# Designing a nanobody against HUB1

Our target is HUB1, a small ubiquitin-like modifier from Sordariales fungi. The site pairs a strand edge with a methionine-rich helix flanked by lysines. Nothing here is measured: every structure and outcome is computed.

The target sequence: MIIVTVNDRLGTKAQIPALPSDTIKQFKVMVAMKIGREPHEILLKRQGERPFKDILTLSEYGISNGVQIDLEVDAGD

The starting nanobody, numbered sequentially rather than by an antibody scheme: QVQLVESGGGLVQAGGSLRLSCAASGSLSSFNFFGWYRQAPGKERELVAAINGGGFAAYADSVKGRFTISRDNAKNTVYLQMNSLKPEDTAVYYCNFIEFSRVGGIETLESYWGKGTPVTVSS

Predicted starting complex, target first:
Amino acid sequence: MIIVTVNDRLGTKAQIPALPSDTIKQFKVMVAMKIGREPHEILLKRQGERPFKDILTLSEYGISNGVQIDLEVDAGD
Amino acid sequence: QVQLVESGGGLVQAGGSLRLSCAASGSLSSFNFFGWYRQAPGKERELVAAINGGGFAAYADSVKGRFTISRDNAKNTVYLQMNSLKPEDTAVYYCNFIEFSRVGGIETLESYWGKGTPVTVSS
Repeated sequence: MIIVTVNDRLGTKAQIPALPSDTIKQFKVMVAMKIGREPHEILLKRQGERPFKDILTLSEYGISNGVQIDLEVDAGD
Repeated sequence: QVQLVESGGGLVQAGGSLRLSCAASGSLSSFNFFGWYRQAPGKERELVAAINGGGFAAYADSVKGRFTISRDNAKNTVYLQMNSLKPEDTAVYYCNFIEFSRVGGIETLESYWGKGTPVTVSS
């Protein structure tokens, strides 16, 4: 099990338990449960990049223990 | 320190049902998640379902509509009701308990695992 940090726009950091083999879709489910949102409302990305694709894994994006990624809540703006 | 006691695994025919249980004991925080993970032979461990303290549940796509996670907060016990079982569900099922704490604005988590309970679904 690895621990991934997600940073929201308010500067709040949340620690999310994950497996390297989790897809981004599955990881969003855990993030959503932790922050009280729906998975479809969540966008995950690195700074300056497009959001991660749901079908790829954390390991395919090089997300390992202690990595920080950006969390955005997509309310359909 | 948290201890986990799992039960409910076994052998069942395809189309059958099982109910897994996992009780957490010890010094428990109020901010915690339960999870069920599984690992089939030759495969990586994967999330099956998870539930927070408020009863908000999350499922892997492969089990949606067939499995139901629930918890009894008074007993600190999580359940996994597994219906319409398929041979592909054969695995060792692990209870996971996660506690969160925040000290000085820094959040930490601690993860606890059960020893696993084997589930075999025969065709």

Each round mutates the current lead, which changes only when a variant beats it. Mutated residues are always the nanobody's; the partners they touch are HUB1's.

## The strand edge and neighbouring helix

We begin in CDR3 with valine in place of Leu109, which rests on HUB1's Ile3, Gln15 and Pro17. Predicted affinity is about the same, so the lead stands. Valine loses Pro17, but the nanobody's Phe100 picks it up, perhaps compensating.

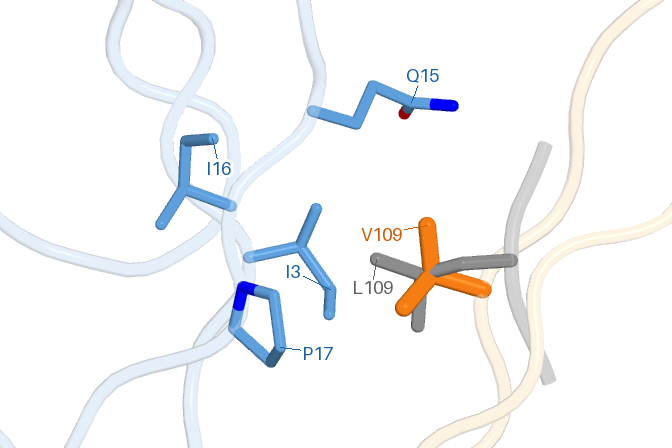
Valine in place of Leu109, with the old side chain gray, the new one orange, and target residues Ile3, Gln15, Ile16 and Pro17 blue. The close-ups each come from a single predicted structure, whose polar contacts are dashed; the text follows the consensus of the predictions, so the two can differ.

Round two puts threonine in place of Phe33, leucine in place of Ile51 and isoleucine in place of Phe56. CDR1's Phe33 lies against Met33 and Lys34; the CDR2 pair only graze HUB1. Predicted affinity is lower. The nanobody docks differently, with Thr33 on Gln26 and Val29, and Ile56 on Met1, Pro17 and Met30. Losing two rings may unsettle the original fit.

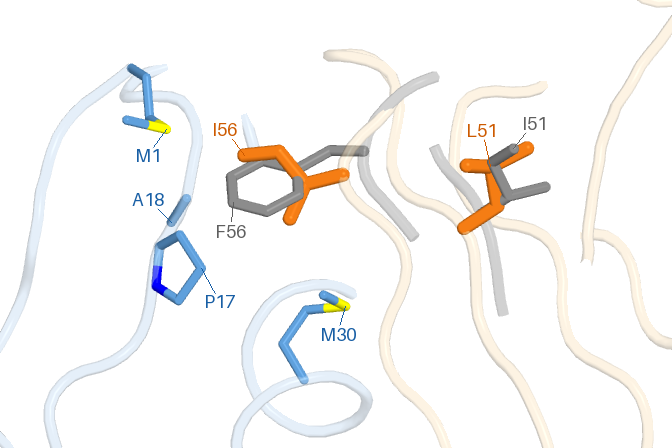
Isoleucine at 56 and leucine at 51 near Met1, Pro17 and Met30, with the old binder laid onto the new pose.

Next come asparagine in place of Phe31, tryptophan in place of Phe100 and leucine in place of Arg102. Only Phe100 has a steady partner, Lys34. Predicted affinity is higher, and this becomes the current lead. Trp100 keeps Lys34, reaches Pro17 and hydrogen-bonds to Gln15's backbone, while Glu107 loses its own bond there. Leu109's backbone also bonds to Gln15. Tryptophan's ring NH plausibly helps, though no mutation is isolated.

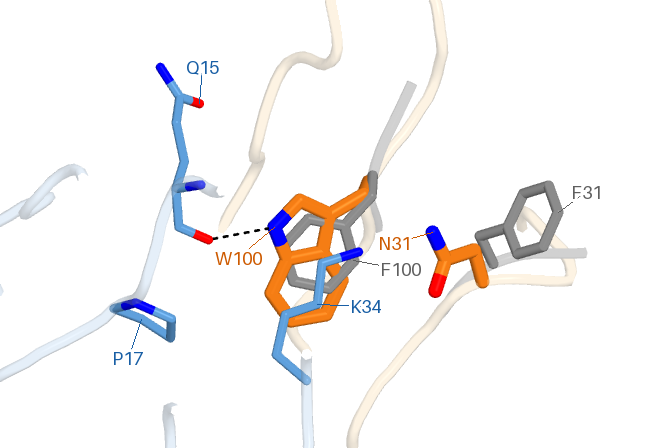
Tryptophan at 100 and asparagine at 31, with Gln15, Pro17 and Lys34.

Round four tries alanine in place of Asn96, serine in place of Thr108 and isoleucine in place of Leu109. The first two brush Met1 and Gln15 respectively; Leu109 covers Ile3 and Gln15 through Pro17. The variant has lower predicted affinity. Ile109 keeps only Ile3 and Pro17, and the lost backbone bond may contribute.

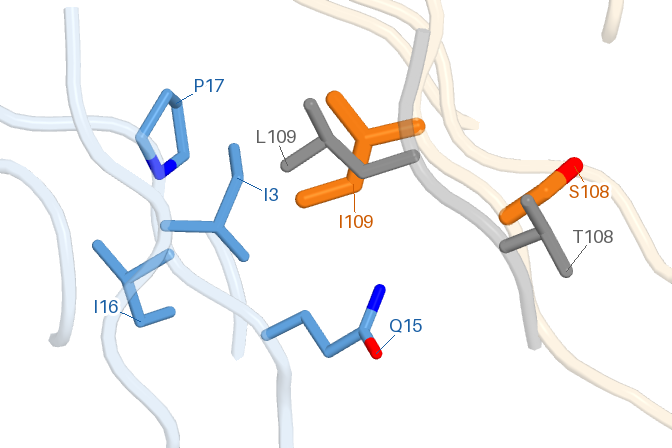
Isoleucine at 109 and serine at 108, beside Ile3, Gln15, Ile16 and Pro17.

Now take tyrosine in place of Phe33, glutamine in place of Asn52 and glycine in place of Glu107. Phe33 covers Met30, Met33 and Lys34, Asn52 touches Met33, and Glu107 forms a salt bridge with Lys34. Predicted affinity is far lower. No reliable pose emerges, so we can only suspect the missing charge or disturbed helix packing.

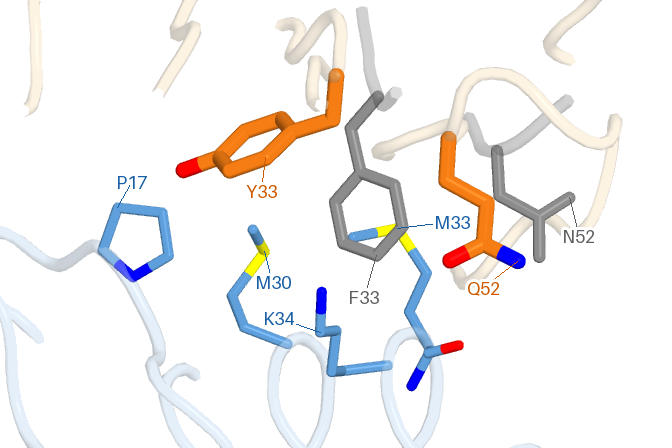
Tyrosine at 33 and glutamine at 52, with Met30, Met33 and Lys34.

Round six brings tyrosine in place of Asn31, which grazes Lys34, leucine in place of Phe33 on the helix, and phenylalanine in place of Leu109 on the strand. Again predicted affinity is much lower. Tyr31 hydrogen-bonds to Lys34, but Leu33 loses that lysine and Phe109 loses Gln15 and Ile16. New hydrogen bonds apparently cannot offset the other changes.

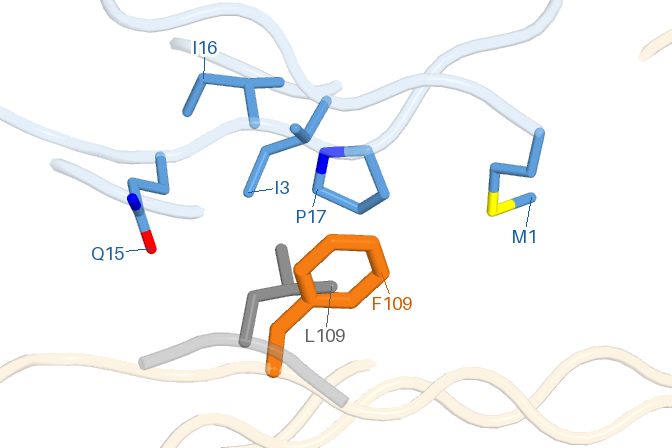
Phenylalanine in place of Leu109, near Ile3, Gln15, Ile16 and Pro17.

We return to valine in place of Leu109, whose contacts now include Ile16 and the backbone bond to Gln15. This time predicted affinity is higher, and valine is carried forward. It touches Ile3, Gln15 and Pro17 but loses both of those additions, so contacts don't explain the gain. Notice how a mutation's effect depends on its background.

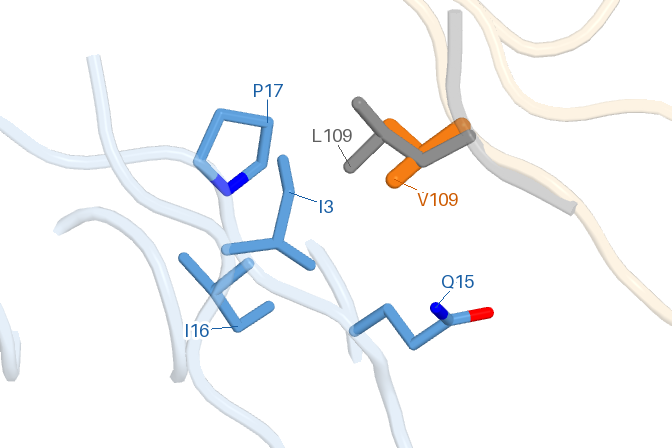
Valine in place of Leu109, beside Ile3, Gln15, Ile16 and Pro17.

## Around Met33 and Lys34

Round eight has aspartate in place of Asn52, isoleucine in place of Phe56 and phenylalanine in place of Glu107. Asn52 skims Met33, Phe56 rests on Met33 and Glu38, and Glu107 pairs with Lys34. Predicted affinity is far lower, with no trustworthy pose. As in round five, positions 52 and 107 change together, so either could matter.

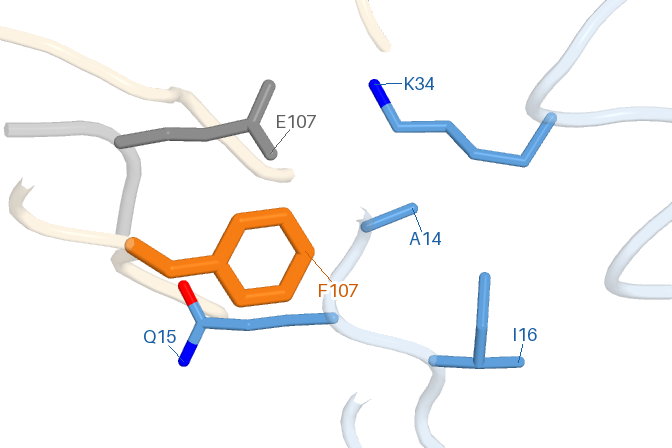
Phenylalanine in place of Glu107, laid onto the earlier pose near Gln15 and Lys34.

Consider aspartate in place of Asn31, tyrosine in place of Phe33 and glutamine in place of Ile51. Phe33 spans Met30, Met33 and Lys34; the others lightly touch Lys34 and Met33 respectively. The result is lower predicted affinity. Asp31 gains a salt bridge to Lys34, but Tyr33 retains only the methionines, where a hydroxyl may be unwelcome.

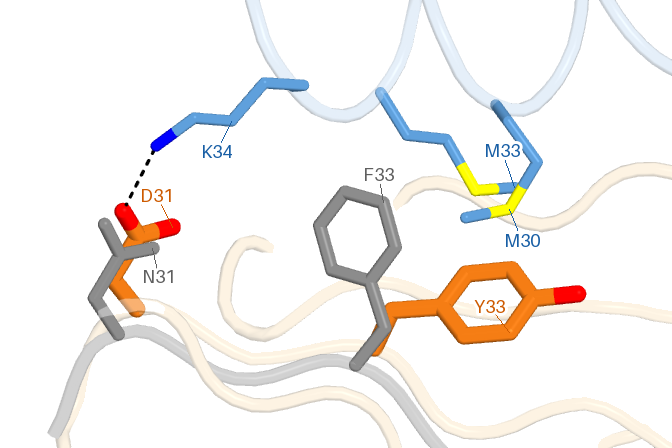
Tyrosine at 33 and aspartate at 31, with Met30, Met33 and Lys34.

Round ten uses glutamine in place of Phe33 on the helix, serine in place of Trp100, which holds Gln15 and Lys34, and leucine in place of Val109 on the strand. Predicted affinity comes out lower. Gln33 makes only glancing contacts, Ser100 has no steady partner and Leu109 misses Pro17. The lost aromatic surface is a likely cause.

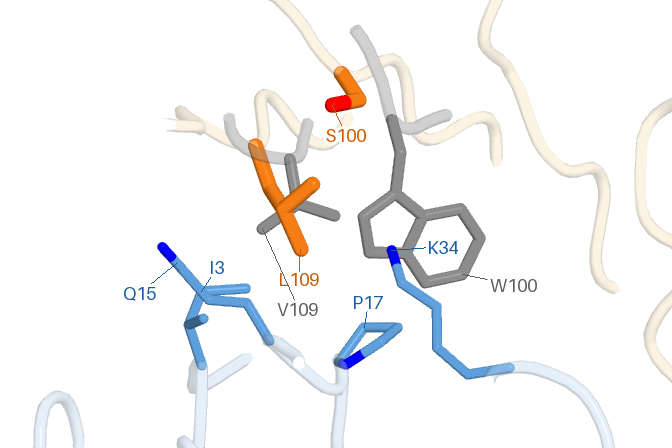
Leucine at 109 and serine at 100, with Ile3, Gln15, Pro17 and Lys34.

Then we have tyrosine in place of Phe33, arginine in place of Trp100 and isoleucine in place of Thr108. Both old rings touch Lys34, while Thr108 brushes Gln15. Predicted affinity is much lower. The pose is too uncertain to read, though arginine beside Lys34 could be repelled.

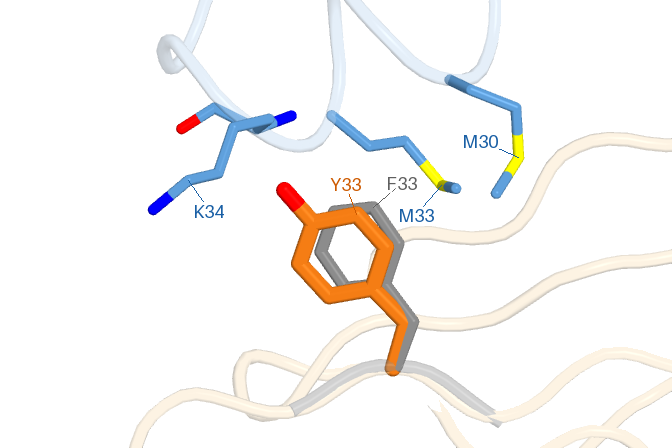
Tyrosine in place of Phe33, laid onto the earlier pose near Met30, Met33 and Lys34.

Round twelve combines methionine in place of Asn31, tyrosine in place of Phe33 and leucine in place of Ile51. As before, only Phe33 is firmly against the helix. Here too, predicted affinity is far lower. Met31 finds no steady partner and Tyr33 again misses Lys34, but such small contact changes hardly explain so large a drop.

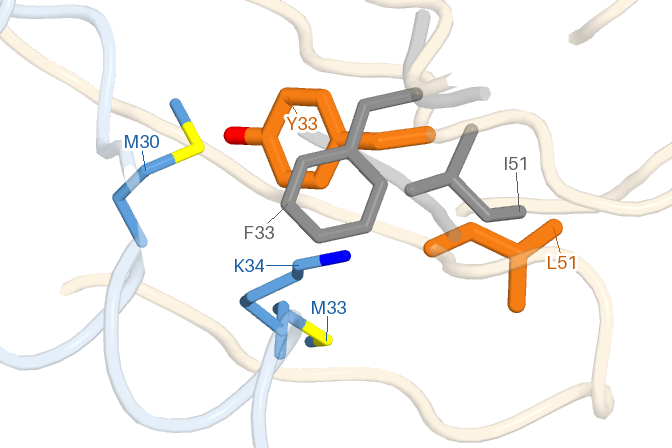
Tyrosine at 33 and leucine at 51, near Met30, Met33 and Lys34.

## Val29, Pro17 and the surrounding loops

Next are threonine in place of Phe34, histidine in place of Ala58 and valine in place of Ile98. Phe34 has no steady partner, Ala58 touches Val29, and Ile98 touches Pro17. Predicted affinity is higher, giving a new lead. His58 stays on Val29, Val98 adds Met30, and framework Leu47 settles on Gln26 and Val29, its backbone bonding to Gln26. Some contacts elsewhere go, including Phe33's with Lys34, but the helix may be better gripped.

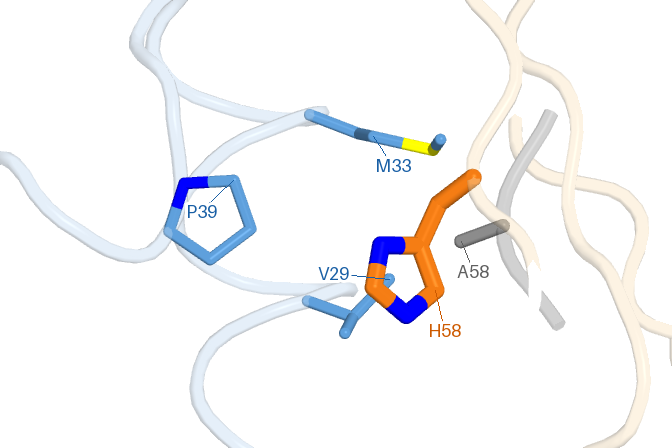
Histidine in place of Ala58, near Val29, Met33 and Pro39.

Round fourteen makes one reversal: alanine in place of His58, which lies on Val29. Predicted affinity is far lower, so histidine stays. Alanine scarcely reaches the helix, Leu47's bond disappears, and Val98 and Trp100 lose Met30. In this background, the larger side chain seems to support contacts beyond its own.

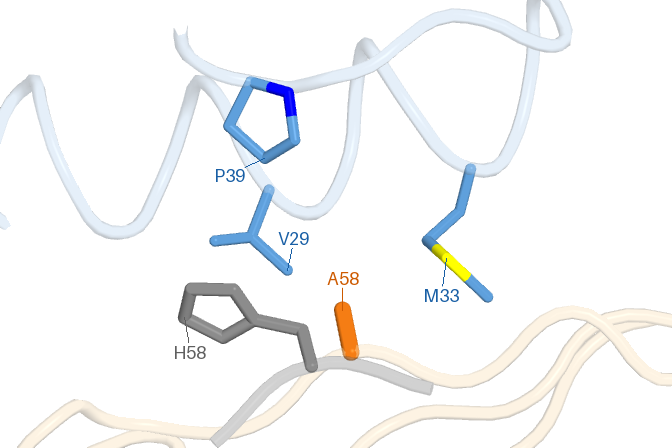
Alanine in place of His58, near Val29, Met33 and Pro39.

Now come methionine in place of Ala50, aspartate in place of Glu107 and methionine in place of Val109. Ala50 touches Met33, Glu107 holds Gln15 and Lys34, and Val109 touches Pro17. The predicted affinity is much lower. The pose shifts: Met50 meets Met30, Asp107 keeps the salt bridge, and both it and Met109 gain strand contacts. But Leu47 leaves Gln26 and Val29, suggesting the strand cannot substitute for the helix.

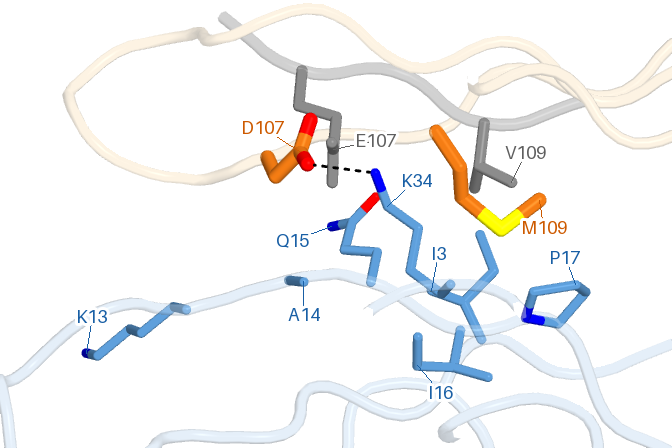
Aspartate at 107 and methionine at 109, with Lys13, Gln15, Pro17 and Lys34.

Round sixteen places isoleucine in place of Leu28, tyrosine in place of Ser101 and serine in place of Val103. None has steady contact with HUB1. Predicted affinity is higher, and all three join the current lead. The new residues lack steady contacts too, leaving the gain unexplained; loop shape is one possibility.

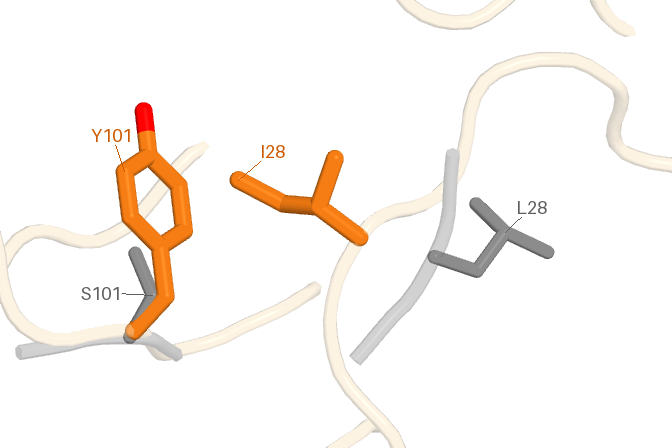
Isoleucine at 28 and tyrosine at 101, with no target residue close enough to draw.

Round seventeen tests proline in place of Val98, which bridges Pro17 and Met30. Predicted affinity is far lower, and valine remains. Pro98 keeps only Pro17, while Leu47 and Asn52 lose their hydrogen bonds to the helix. Proline's rigid backbone may distort CDR3.

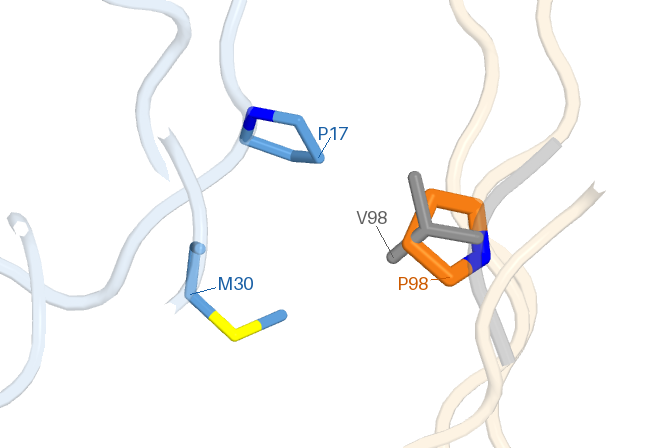
Proline in place of Val98, with Pro17 and Met30.

## What HUB1 asks of a binder

The best design, from round sixteen, carries the mutations of rounds three, seven, thirteen and sixteen. Its interface is confidently modelled, and its predicted affinity is far higher than at the start.

Its sequence: QVQLVESGGGLVQAGGSLRLSCAASGSISSNNFTGWYRQAPGKERELVAAINGGGFAHYADSVKGRFTISRDNAKNTVYLQMNSLKPEDTAVYYCNFVEWYLSGGIETVESYWGKGTPVTVSS

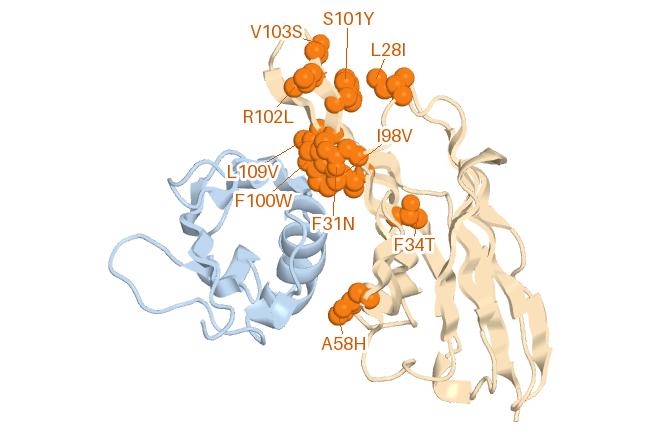
The whole complex, with HUB1 pale blue, the nanobody pale orange, and side chains that differ from the start as orange spheres.

The predictions favor covering HUB1's helix with nonpolar and aromatic surface: Phe33 on Met30 and Met33, Ala50 and Phe56 on Met33, and Leu47 and His58 on Val29. Along the strand they favor compact valines at 98 and 109 over Pro17, with Trp100 linking Gln15's backbone to the helix. Asn52 bonds to Met33's backbone, and the acidic Asp61 and Glu107 meet HUB1's Lys25 and Lys34.

They argue most directly against shrinking His58 to alanine or putting proline at 98. Replacing Phe33 or Trp100, or removing the charge at 107, also accompanies lower predicted affinity, though always alongside other mutations. Above all, avoid trading the grip on the helix for extra contacts elsewhere.